The target is the bacterial ribosomal silencing factor RsfS, a protein that keeps the two ribosomal subunits from joining. The site is a stretch of beta sheet with flanking helices and loops, and the binder is a nanobody. Every structure and binding change described here is a computational prediction rather than an experimental observation.

Target sequence: MGTDPEGSSILDPGGGSLNTLDLAHRIVDAILDKKGMDVVLMDIRSRATFADYFIICTGTSERQLKAIVEGIAEATARGYQVDPARVEGDPASGWVLMDYGDIIVHVFAPPQRRYYDLESLWRGAPILVRAQ

Starting nanobody: QGQLVESGGGLVQPGGSLRLSCADAGSLFVLYLLAWYRQAPGKERELVARITIRGDTNYADFVKGRFTISRDNAKSTLYLQMNSLKPEDTAMYYCARRFEFNPDDDYYWGQGTRVTVSA

Here is the predicted structure of the unmutated complex.
Amino acid sequence: MGTDPEGSSILDPGGGSLNTLDLAHRIVDAILDKKGMDVVLMDIRSRATFADYFIICTGTSERQLKAIVEGIAEATARGYQVDPARVEGDPASGWVLMDYGDIIVHVFAPPQRRYYDLESLWRGAPILVRAQ
Amino acid sequence: QGQLVESGGGLVQPGGSLRLSCADAGSLFVLYLLAWYRQAPGKERELVARITIRGDTNYADFVKGRFTISRDNAKSTLYLQMNSLKPEDTAMYYCARRFEFNPDDDYYWGQGTRVTVSA
Repeated sequence: MGTDPEGSSILDPGGGSLNTLDLAHRIVDAILDKKGMDVVLMDIRSRATFADYFIICTGTSERQLKAIVEGIAEATARGYQVDPARVEGDPASGWVLMDYGDIIVHVFAPPQRRYYDLESLWRGAPILVRAQ
Repeated sequence: QGQLVESGGGLVQPGGSLRLSCADAGSLFVLYLLAWYRQAPGKERELVARITIRGDTNYADFVKGRFTISRDNAKSTLYLQMNSLKPEDTAMYYCARRFEFNPDDDYYWGQGTRVTVSA
């Protein structure tokens, strides 16, 4: 397991987000604005090399999952001029993944949240935000 | 999107063993369903084994307990331990990945590693 500093320096100069954690908190706020529940921001840097943070949240309907996903994308575009590199899954499947590079966002319906239990894969990782 | 790189193939006698590895240089390894497929000349690519994000495994019937799929999330590496190899196991072996929540998505495929079982 090597060090992780190389990716962050590429993102800084001249026009991108300078603070990944600030972007993560903005995403949490966008989720809460759409009434997303059981929101967790996890610091996974000590357990993963592919990303710095996971954000996990729950919406109770397909319509709410869509609203959360759209709300996140709008907030990050407007506030940080950042779009997700990719969006996988869909609200009908009950799991949407939004890949912001150093931040991975998981928007779940309750059955999928319980089944995949992603928090347990990184048991012991610091939880920076927990909002119900 | 990163590259999947298989290794560990080669020539082996019947009854022998090989361990295949697949390194994932991309992100999100821990979030993928992972699989090994194989393709013999003139045949369709067929599933050998798969392992889910939660670690549940499934094997093709022809495996009959001879192969074991495993994943090391810390090293972003998928493995296939192949024991009691038979000439009919001769094929190109491919590593593959996809998300579990999109059953209609195509797999992302590695380049393959050749396994030849002959005297």

Residues are numbered sequentially along each chain, not by an antibody scheme. The target's strands present Phe54, Trp95, Leu97, Ile104 and His106 beside the charged Arg86, Glu88 and Asp99. Its helices add Tyr115, Tyr116, Leu118 and Trp122, and its loops add Phe50 and Gly89. Each variant is built on and compared with the parent, meaning the best design so far.

The first swap is Leu28Asn in CDR1, where the leucine rests against target Phe50, Leu97 and Ile104. The predicted consequence is greatly weakened binding. The variant cannot be placed reliably on the target, so its contacts are unknown, but a small polar amide probably suits this greasy patch poorly.

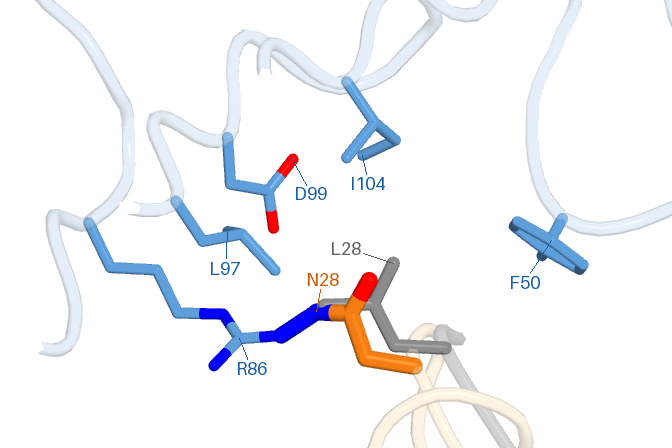
Leu28Asn near target Phe50, Leu97 and Ile104, with the old side chain in gray, the new one in orange and target residues in blue. The close-ups each come from a single predicted structure, whose polar contacts are dashed; the text counts only contacts that most of the models share.

Leu31Phe enlarges a CDR1 residue that touches target Phe54, His106 and Leu118. Predicted binding is about unchanged, and the parent stays. The ring keeps those partners and reaches target Trp95, Leu97, Ile104 and Trp122. However, binder Leu28 loses target Phe50 and binder Glu100 loses target Tyr116, so gains and losses may cancel.

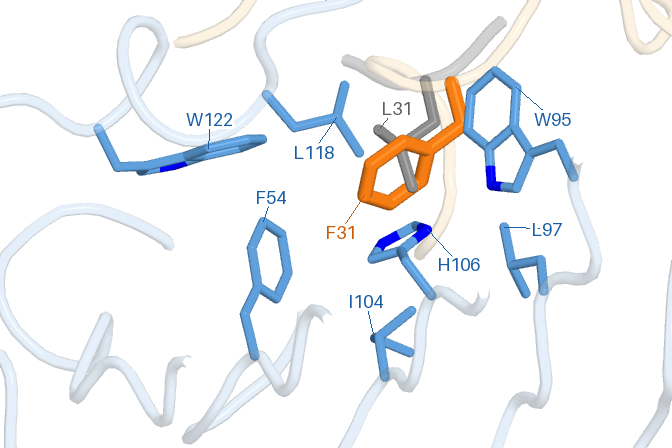
Leu31Phe among target Phe54, Trp95, His106 and Leu118.

Phe101Tyr and Asp105Asn come together in CDR3. The phenylalanine lies on target Glu88, Gly89 and Trp95, while the aspartate sits near the like charge of that same Glu88. Under these swaps, predicted affinity goes down, and no dependable model of the complex emerges. Removing a repulsion ought to help, which casts suspicion on the added hydroxyl, but the effects cannot be separated.

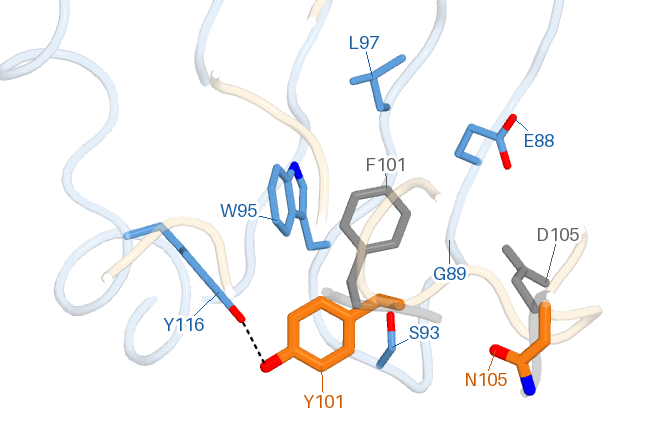
Phe101Tyr and Asp105Asn beside target Glu88, Gly89 and Trp95.

Another variant pairs Phe101Tyr with Ile53Tyr, replacing a CDR2 isoleucine that contacts target Trp95 and Tyr116. By prediction, it may well bind far less tightly than the parent. Its position on the target is uncertain. The drop exceeds that of the previous pair, which could reflect crowding by binder Tyr53 or the absence of Asp105Asn.

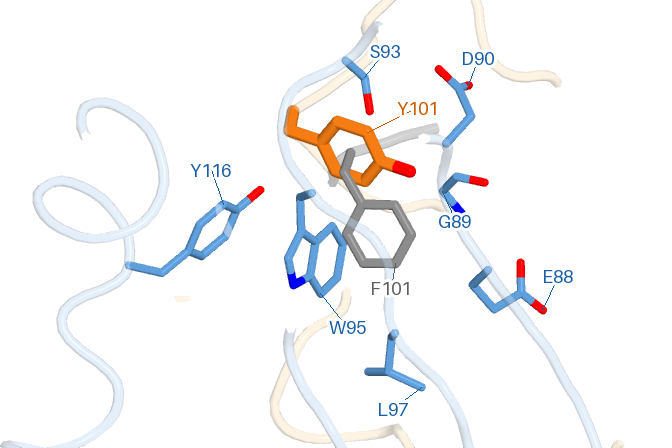
Phe101Tyr with target Glu88, Gly89, Trp95 and Tyr116.

Phe99Lys puts a positive charge in CDR3, in place of a ring that leans on target Glu88 and Leu97. The computed effect on binding is unfavorable, and the modelled arrangement is too doubtful to give contacts. Lysine could in principle pair with the glutamate, but the ring's broad nonpolar face seems to be worth more.

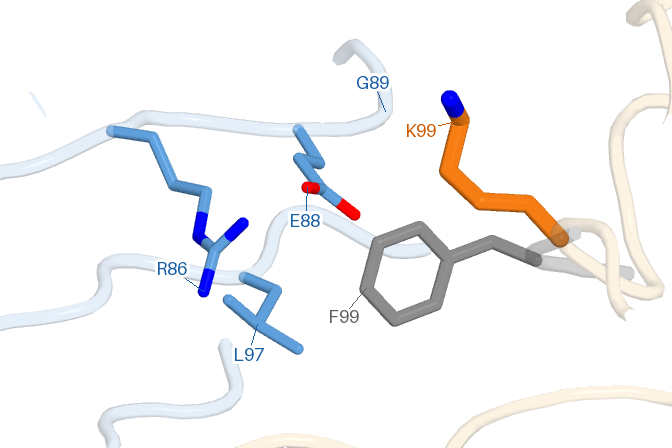
Phe99Lys near target Arg86, Glu88 and Leu97.

Phe101Pro removes the ring lying on target Glu88, Gly89 and Trp95. This variant is predicted to bind more strongly and becomes the parent. Proline touches only target Trp95, but binder Phe99 now also reaches target Gly89 and Trp95, and binder Tyr32 gains a hydrogen bond to target Glu88. The compact, rigid residue probably shapes CDR3 and leaves room for these side chains to settle.

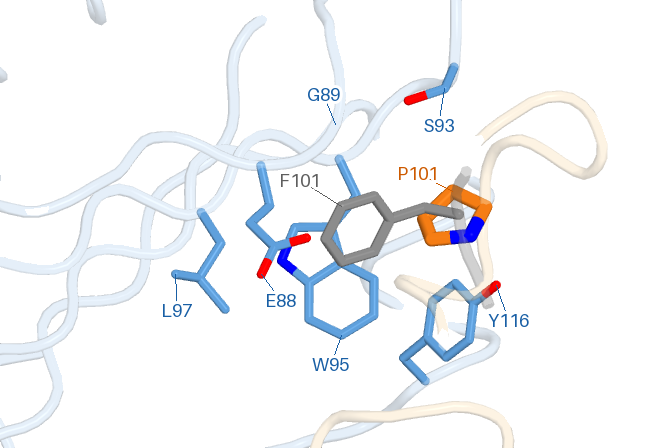
Phe101Pro with target Glu88, Gly89 and Trp95.

Arg54Asn shortens a CDR2 residue that lies against target Tyr115 and hydrogen-bonds to its backbone. The expected result is roughly preserved binding, and the swap is not carried forward. Asparagine only grazes target Tyr115, Tyr116 and Leu121, suggesting that the arginine's contacts bring little net benefit.

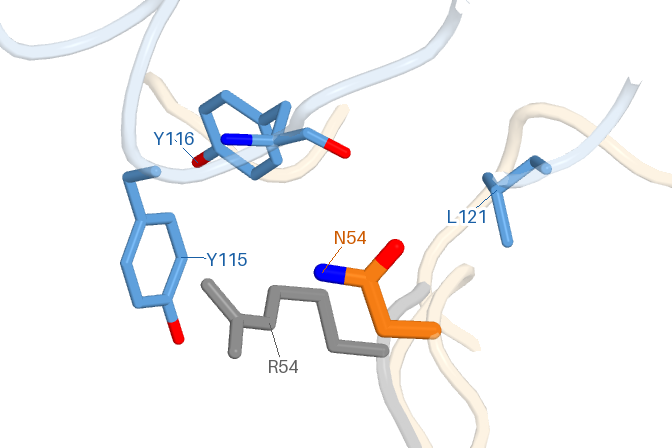
Arg54Asn near target Tyr115, Tyr116 and Leu121.

Glu100Ile makes a hydrophobic residue of the CDR3 glutamate that rests on target Tyr116. Modelled binding is much weakened relative to the parent. Isoleucine still touches that tyrosine, so the contacts do not explain the loss. The glutamate's charge or its influence on loop shape may matter.

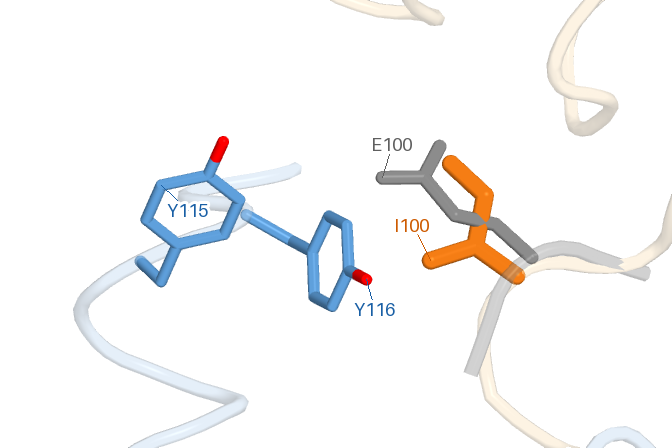
Glu100Ile beside target Tyr115 and Tyr116.

Ile53Ser and Asn102Pro replace the isoleucine on target Trp95 and Tyr116 and a CDR3 asparagine that, in this parent, hydrogen-bonds to target Asp90. With both swaps, computed affinity falls sharply, and no trustworthy binding geometry is found. Serine offers little surface to aromatic rings, while proline removes the amide and restricts the backbone, so either could be responsible.

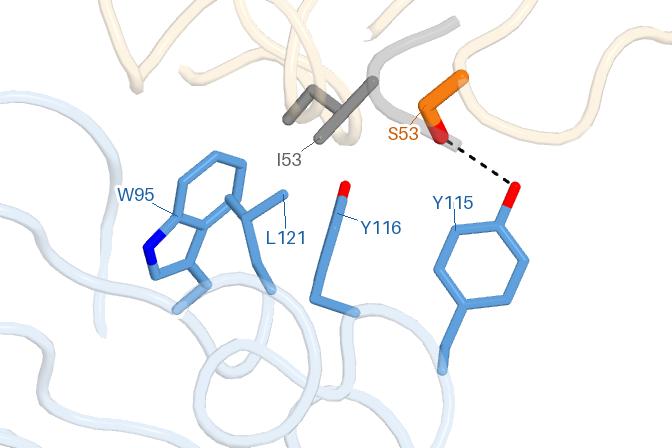
Ile53Ser near target Trp95, Tyr115 and Tyr116.

Phe99Tyr adds a hydroxyl to the ring that now covers target Glu88, Gly89, Trp95 and Leu97. Taken alone, the swap may well leave predicted binding about as tight as before, and the parent is retained. Tyrosine keeps target Glu88 and Leu97 but loses the other contacts. Preserving the aromatic ring appears sufficient in this setting.

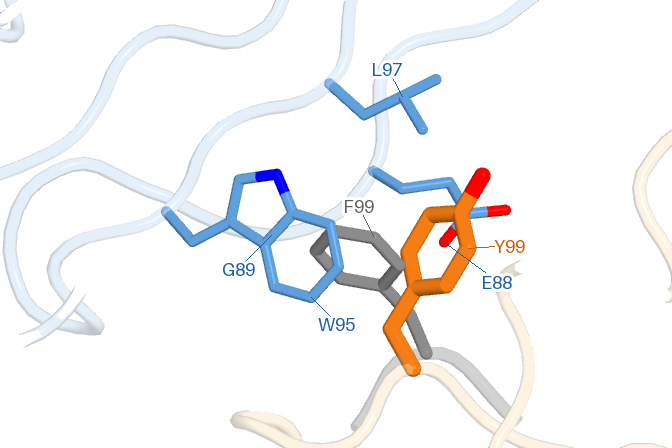
Phe99Tyr with target Glu88, Gly89, Trp95 and Leu97.

Glu100Ser trims the glutamate on target Tyr116 to a small polar residue. The prediction for binding is strongly unfavorable. Serine hardly reaches the tyrosine, and binder Tyr32 loses its hydrogen bond to target Glu88. Since neither isoleucine nor serine substitutes well, glutamate's combination of length and charge is probably what counts.

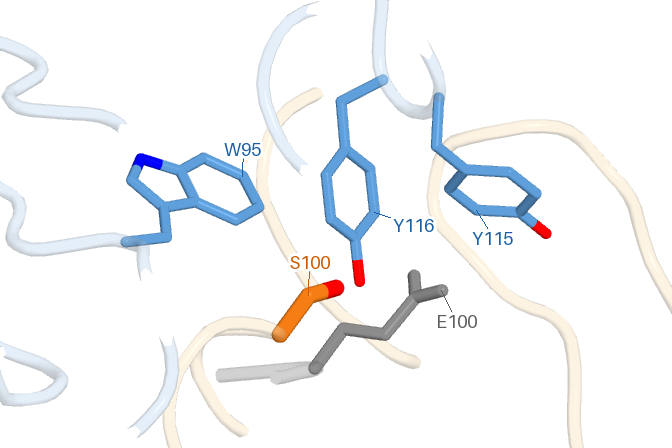
Glu100Ser near target Trp95, Tyr115 and Tyr116.

Leu28Trp and Leu31Asn change CDR1 together. In the parent, binder Leu28 touches target Phe50, Arg86, Leu97, Asp99 and Ile104, and binder Leu31 touches target Phe54, Leu97, His106, Leu118 and Trp122. The variant is expected to bind less strongly. Tryptophan meets target Phe50, Phe54, Ile104 and His106, and its backbone hydrogen-bonds to target Arg86, while asparagine lies on target Trp95 and Leu97.

The whole nanobody also moves. Its Val30 trades target Phe50 and Trp122 for Leu121, its Asn73 and Ala74 reach target Leu121 and Trp122 respectively, and its Phe99 leaves target Leu97. Extra bulk at position 28, polarity at position 31 or both may force a poorer fit.

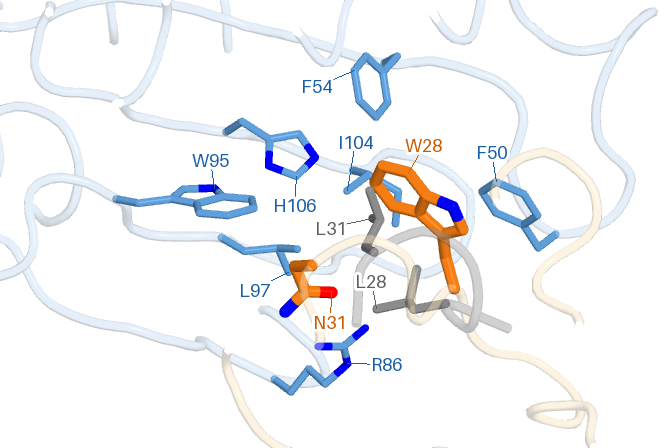
Leu28Trp and Leu31Asn among target Phe50, Phe54, Arg86, Trp95 and Leu97.

Arg54Gly and Asn102Ser replace the residues that hydrogen-bond to the backbone of target Tyr115 and to target Asp90, respectively. The modelled consequence is weakened binding. Neither new residue keeps a lasting contact with the target. Because Arg54Asn is tolerated, glycine's flexibility or the lost bond to target Asp90 seems a likelier cause than the missing arginine, though neither swap is isolated.

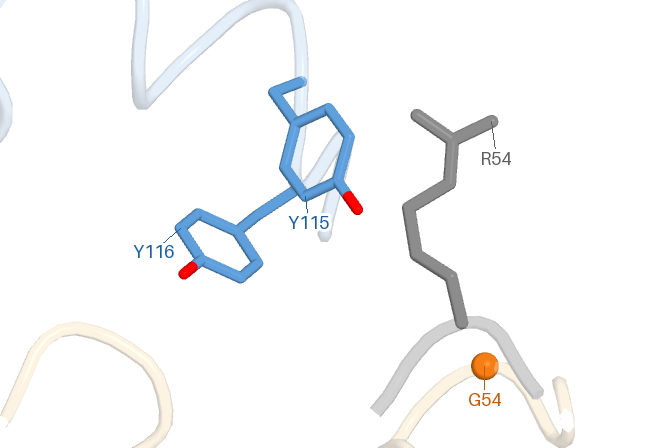
Arg54Gly beside target Tyr115 and Tyr116.

Leu31Phe is next combined with Asp106Ser. The leucine sits among target Phe54, Leu97, His106, Leu118 and Trp122, while the CDR3 aspartate has no consistent partner on the target. Predicted binding improves, and this variant becomes the parent, carrying both swaps along with Phe101Pro.

The new ring spans target Phe50, Phe54, Trp95, Leu97, Ile104, His106 and Trp122, while binder Leu28 gives up target Phe50 and Ile104. The serine, like the aspartate, makes no stable contact. Fuller coverage of the hydrophobic patch may help, as may removing a negative charge from a binder approaching acidic residues. Leu31Phe alone is neutral in the starting design, so the gain cannot be assigned to either swap.

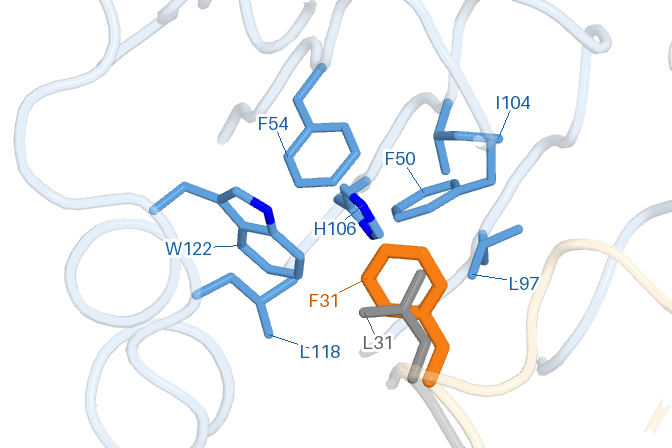
Leu31Phe among target Phe50, Phe54, Leu97, Ile104, His106 and Trp122.

Phe99Tyr is tried on this parent too, where the ring still covers target Glu88, Gly89, Trp95 and Leu97. Under the swap, expected affinity goes down. Tyrosine keeps all those partners and adds hydrogen bonding to target Trp95, including its backbone, so the contacts alone do not account for the drop. One possibility is that the hydroxyl is more buried here than in the earlier, neutral case, and that the new bonds do not repay the cost of shedding water.

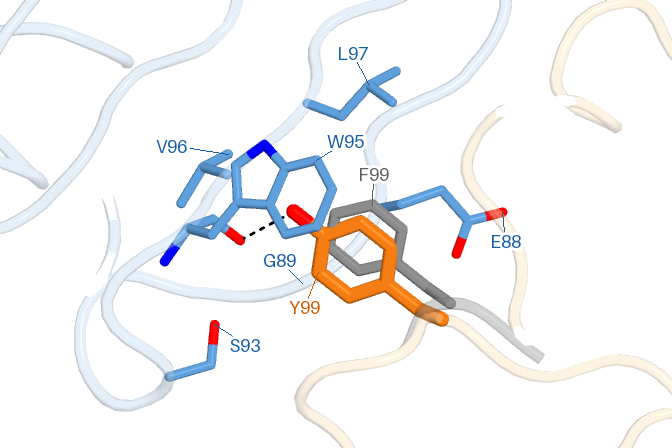
Phe99Tyr beside target Glu88, Gly89, Trp95 and Leu97.

Pro101Phe restores the starting residue in place of the proline on target Trp95. The prediction is that this variant may well bind far less tightly than the parent. The ring contacts target Gly89, Ser93, Trp95 and Tyr116, and binder Glu100 gains a hydrogen bond to target Tyr116. However, binder Phe31 loses target Trp95, and binder Tyr32 loses its bond to target Glu88. This mirrors Phe101Pro and supports the idea that proline helps by letting other residues fit.

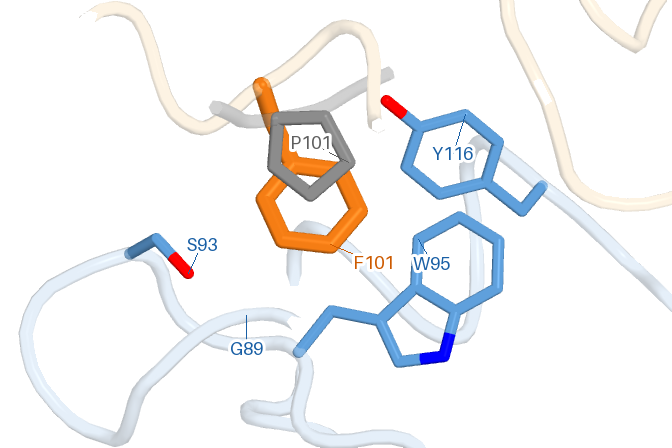
Pro101Phe with target Gly89, Ser93, Trp95 and Tyr116.

Ile53Val takes one carbon from the side chain touching target Trp95 and Tyr116. Its computed effect on binding is neutral, so the parent stands. Valine keeps only target Tyr116, to which binder Glu100 gains a hydrogen bond. A smaller branched hydrophobic residue appears adequate here.

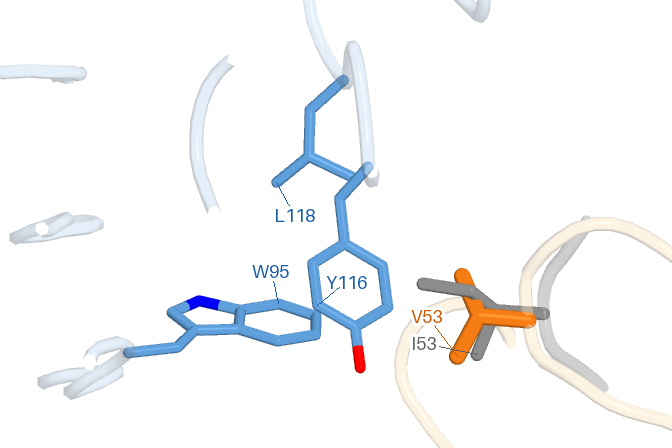
Ile53Val near target Trp95, Tyr116 and Leu118.

Glu100Thr puts a short, branched, polar residue in place of the glutamate lying along target Tyr116. The variant is predicted to bind less strongly and is set aside. Threonine only brushes target Trp95 and Tyr116, and binder Arg54 loses its hydrogen bond to the backbone of target Tyr115. As with isoleucine and serine, a shorter uncharged side chain seems unable to do the glutamate's job.

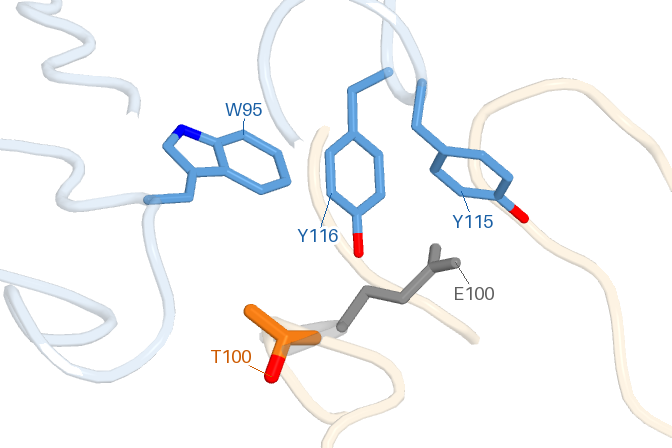
Glu100Thr beside target Trp95, Tyr115 and Tyr116.

The best design overall carries Leu31Phe, Phe101Pro and Asp106Ser. It ranks far above the start in predicted binding, and its interface is modelled with moderate confidence.

Final nanobody: QGQLVESGGGLVQPGGSLRLSCADAGSLFVFYLLAWYRQAPGKERELVARITIRGDTNYADFVKGRFTISRDNAKSTLYLQMNSLKPEDTAMYYCARRFEPNPDDSYYWGQGTRVTVSA

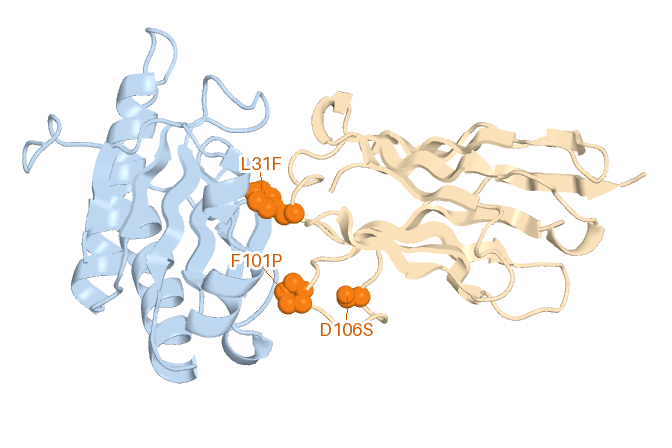
The whole final complex, with the target in pale blue, the binder in pale orange and the side chains changed by Leu31Phe, Phe101Pro and Asp106Ser as orange spheres.

Against RsfS, the predictions favor a binder whose CDR1 covers the exposed sheet and its rim with nonpolar side chains. Binder Leu28 sits on target Leu97, binder Val30 meets target Phe50 and Trp122, and position 31 fills the patch around target Phe54 and His106. Leucine or phenylalanine serves there, with phenylalanine ranking best in the company of binder Pro101 and Ser106. At the charged edge, binder Tyr32 hydrogen-bonds to target Arg86 and Glu88, although no variant tests it directly.

In CDR3, the predictions favor phenylalanine at 99, glutamate at 100 beside target Tyr116, and proline at 101 against target Trp95. In CDR2, they favor isoleucine or valine at 53, while position 54 accepts arginine or asparagine. They argue against asparagine at binder position 28, lysine or tyrosine at 99, shorter uncharged residues at 100 and a bulky ring at 101. Less certainly, since the evidence comes from paired swaps, they also discourage asparagine at 31, tyrosine or serine at 53, glycine at 54 and replacing binder Asn102. Extra contacts at one position do not guarantee better predicted binding, so a swap is best judged by what it does to the whole interface.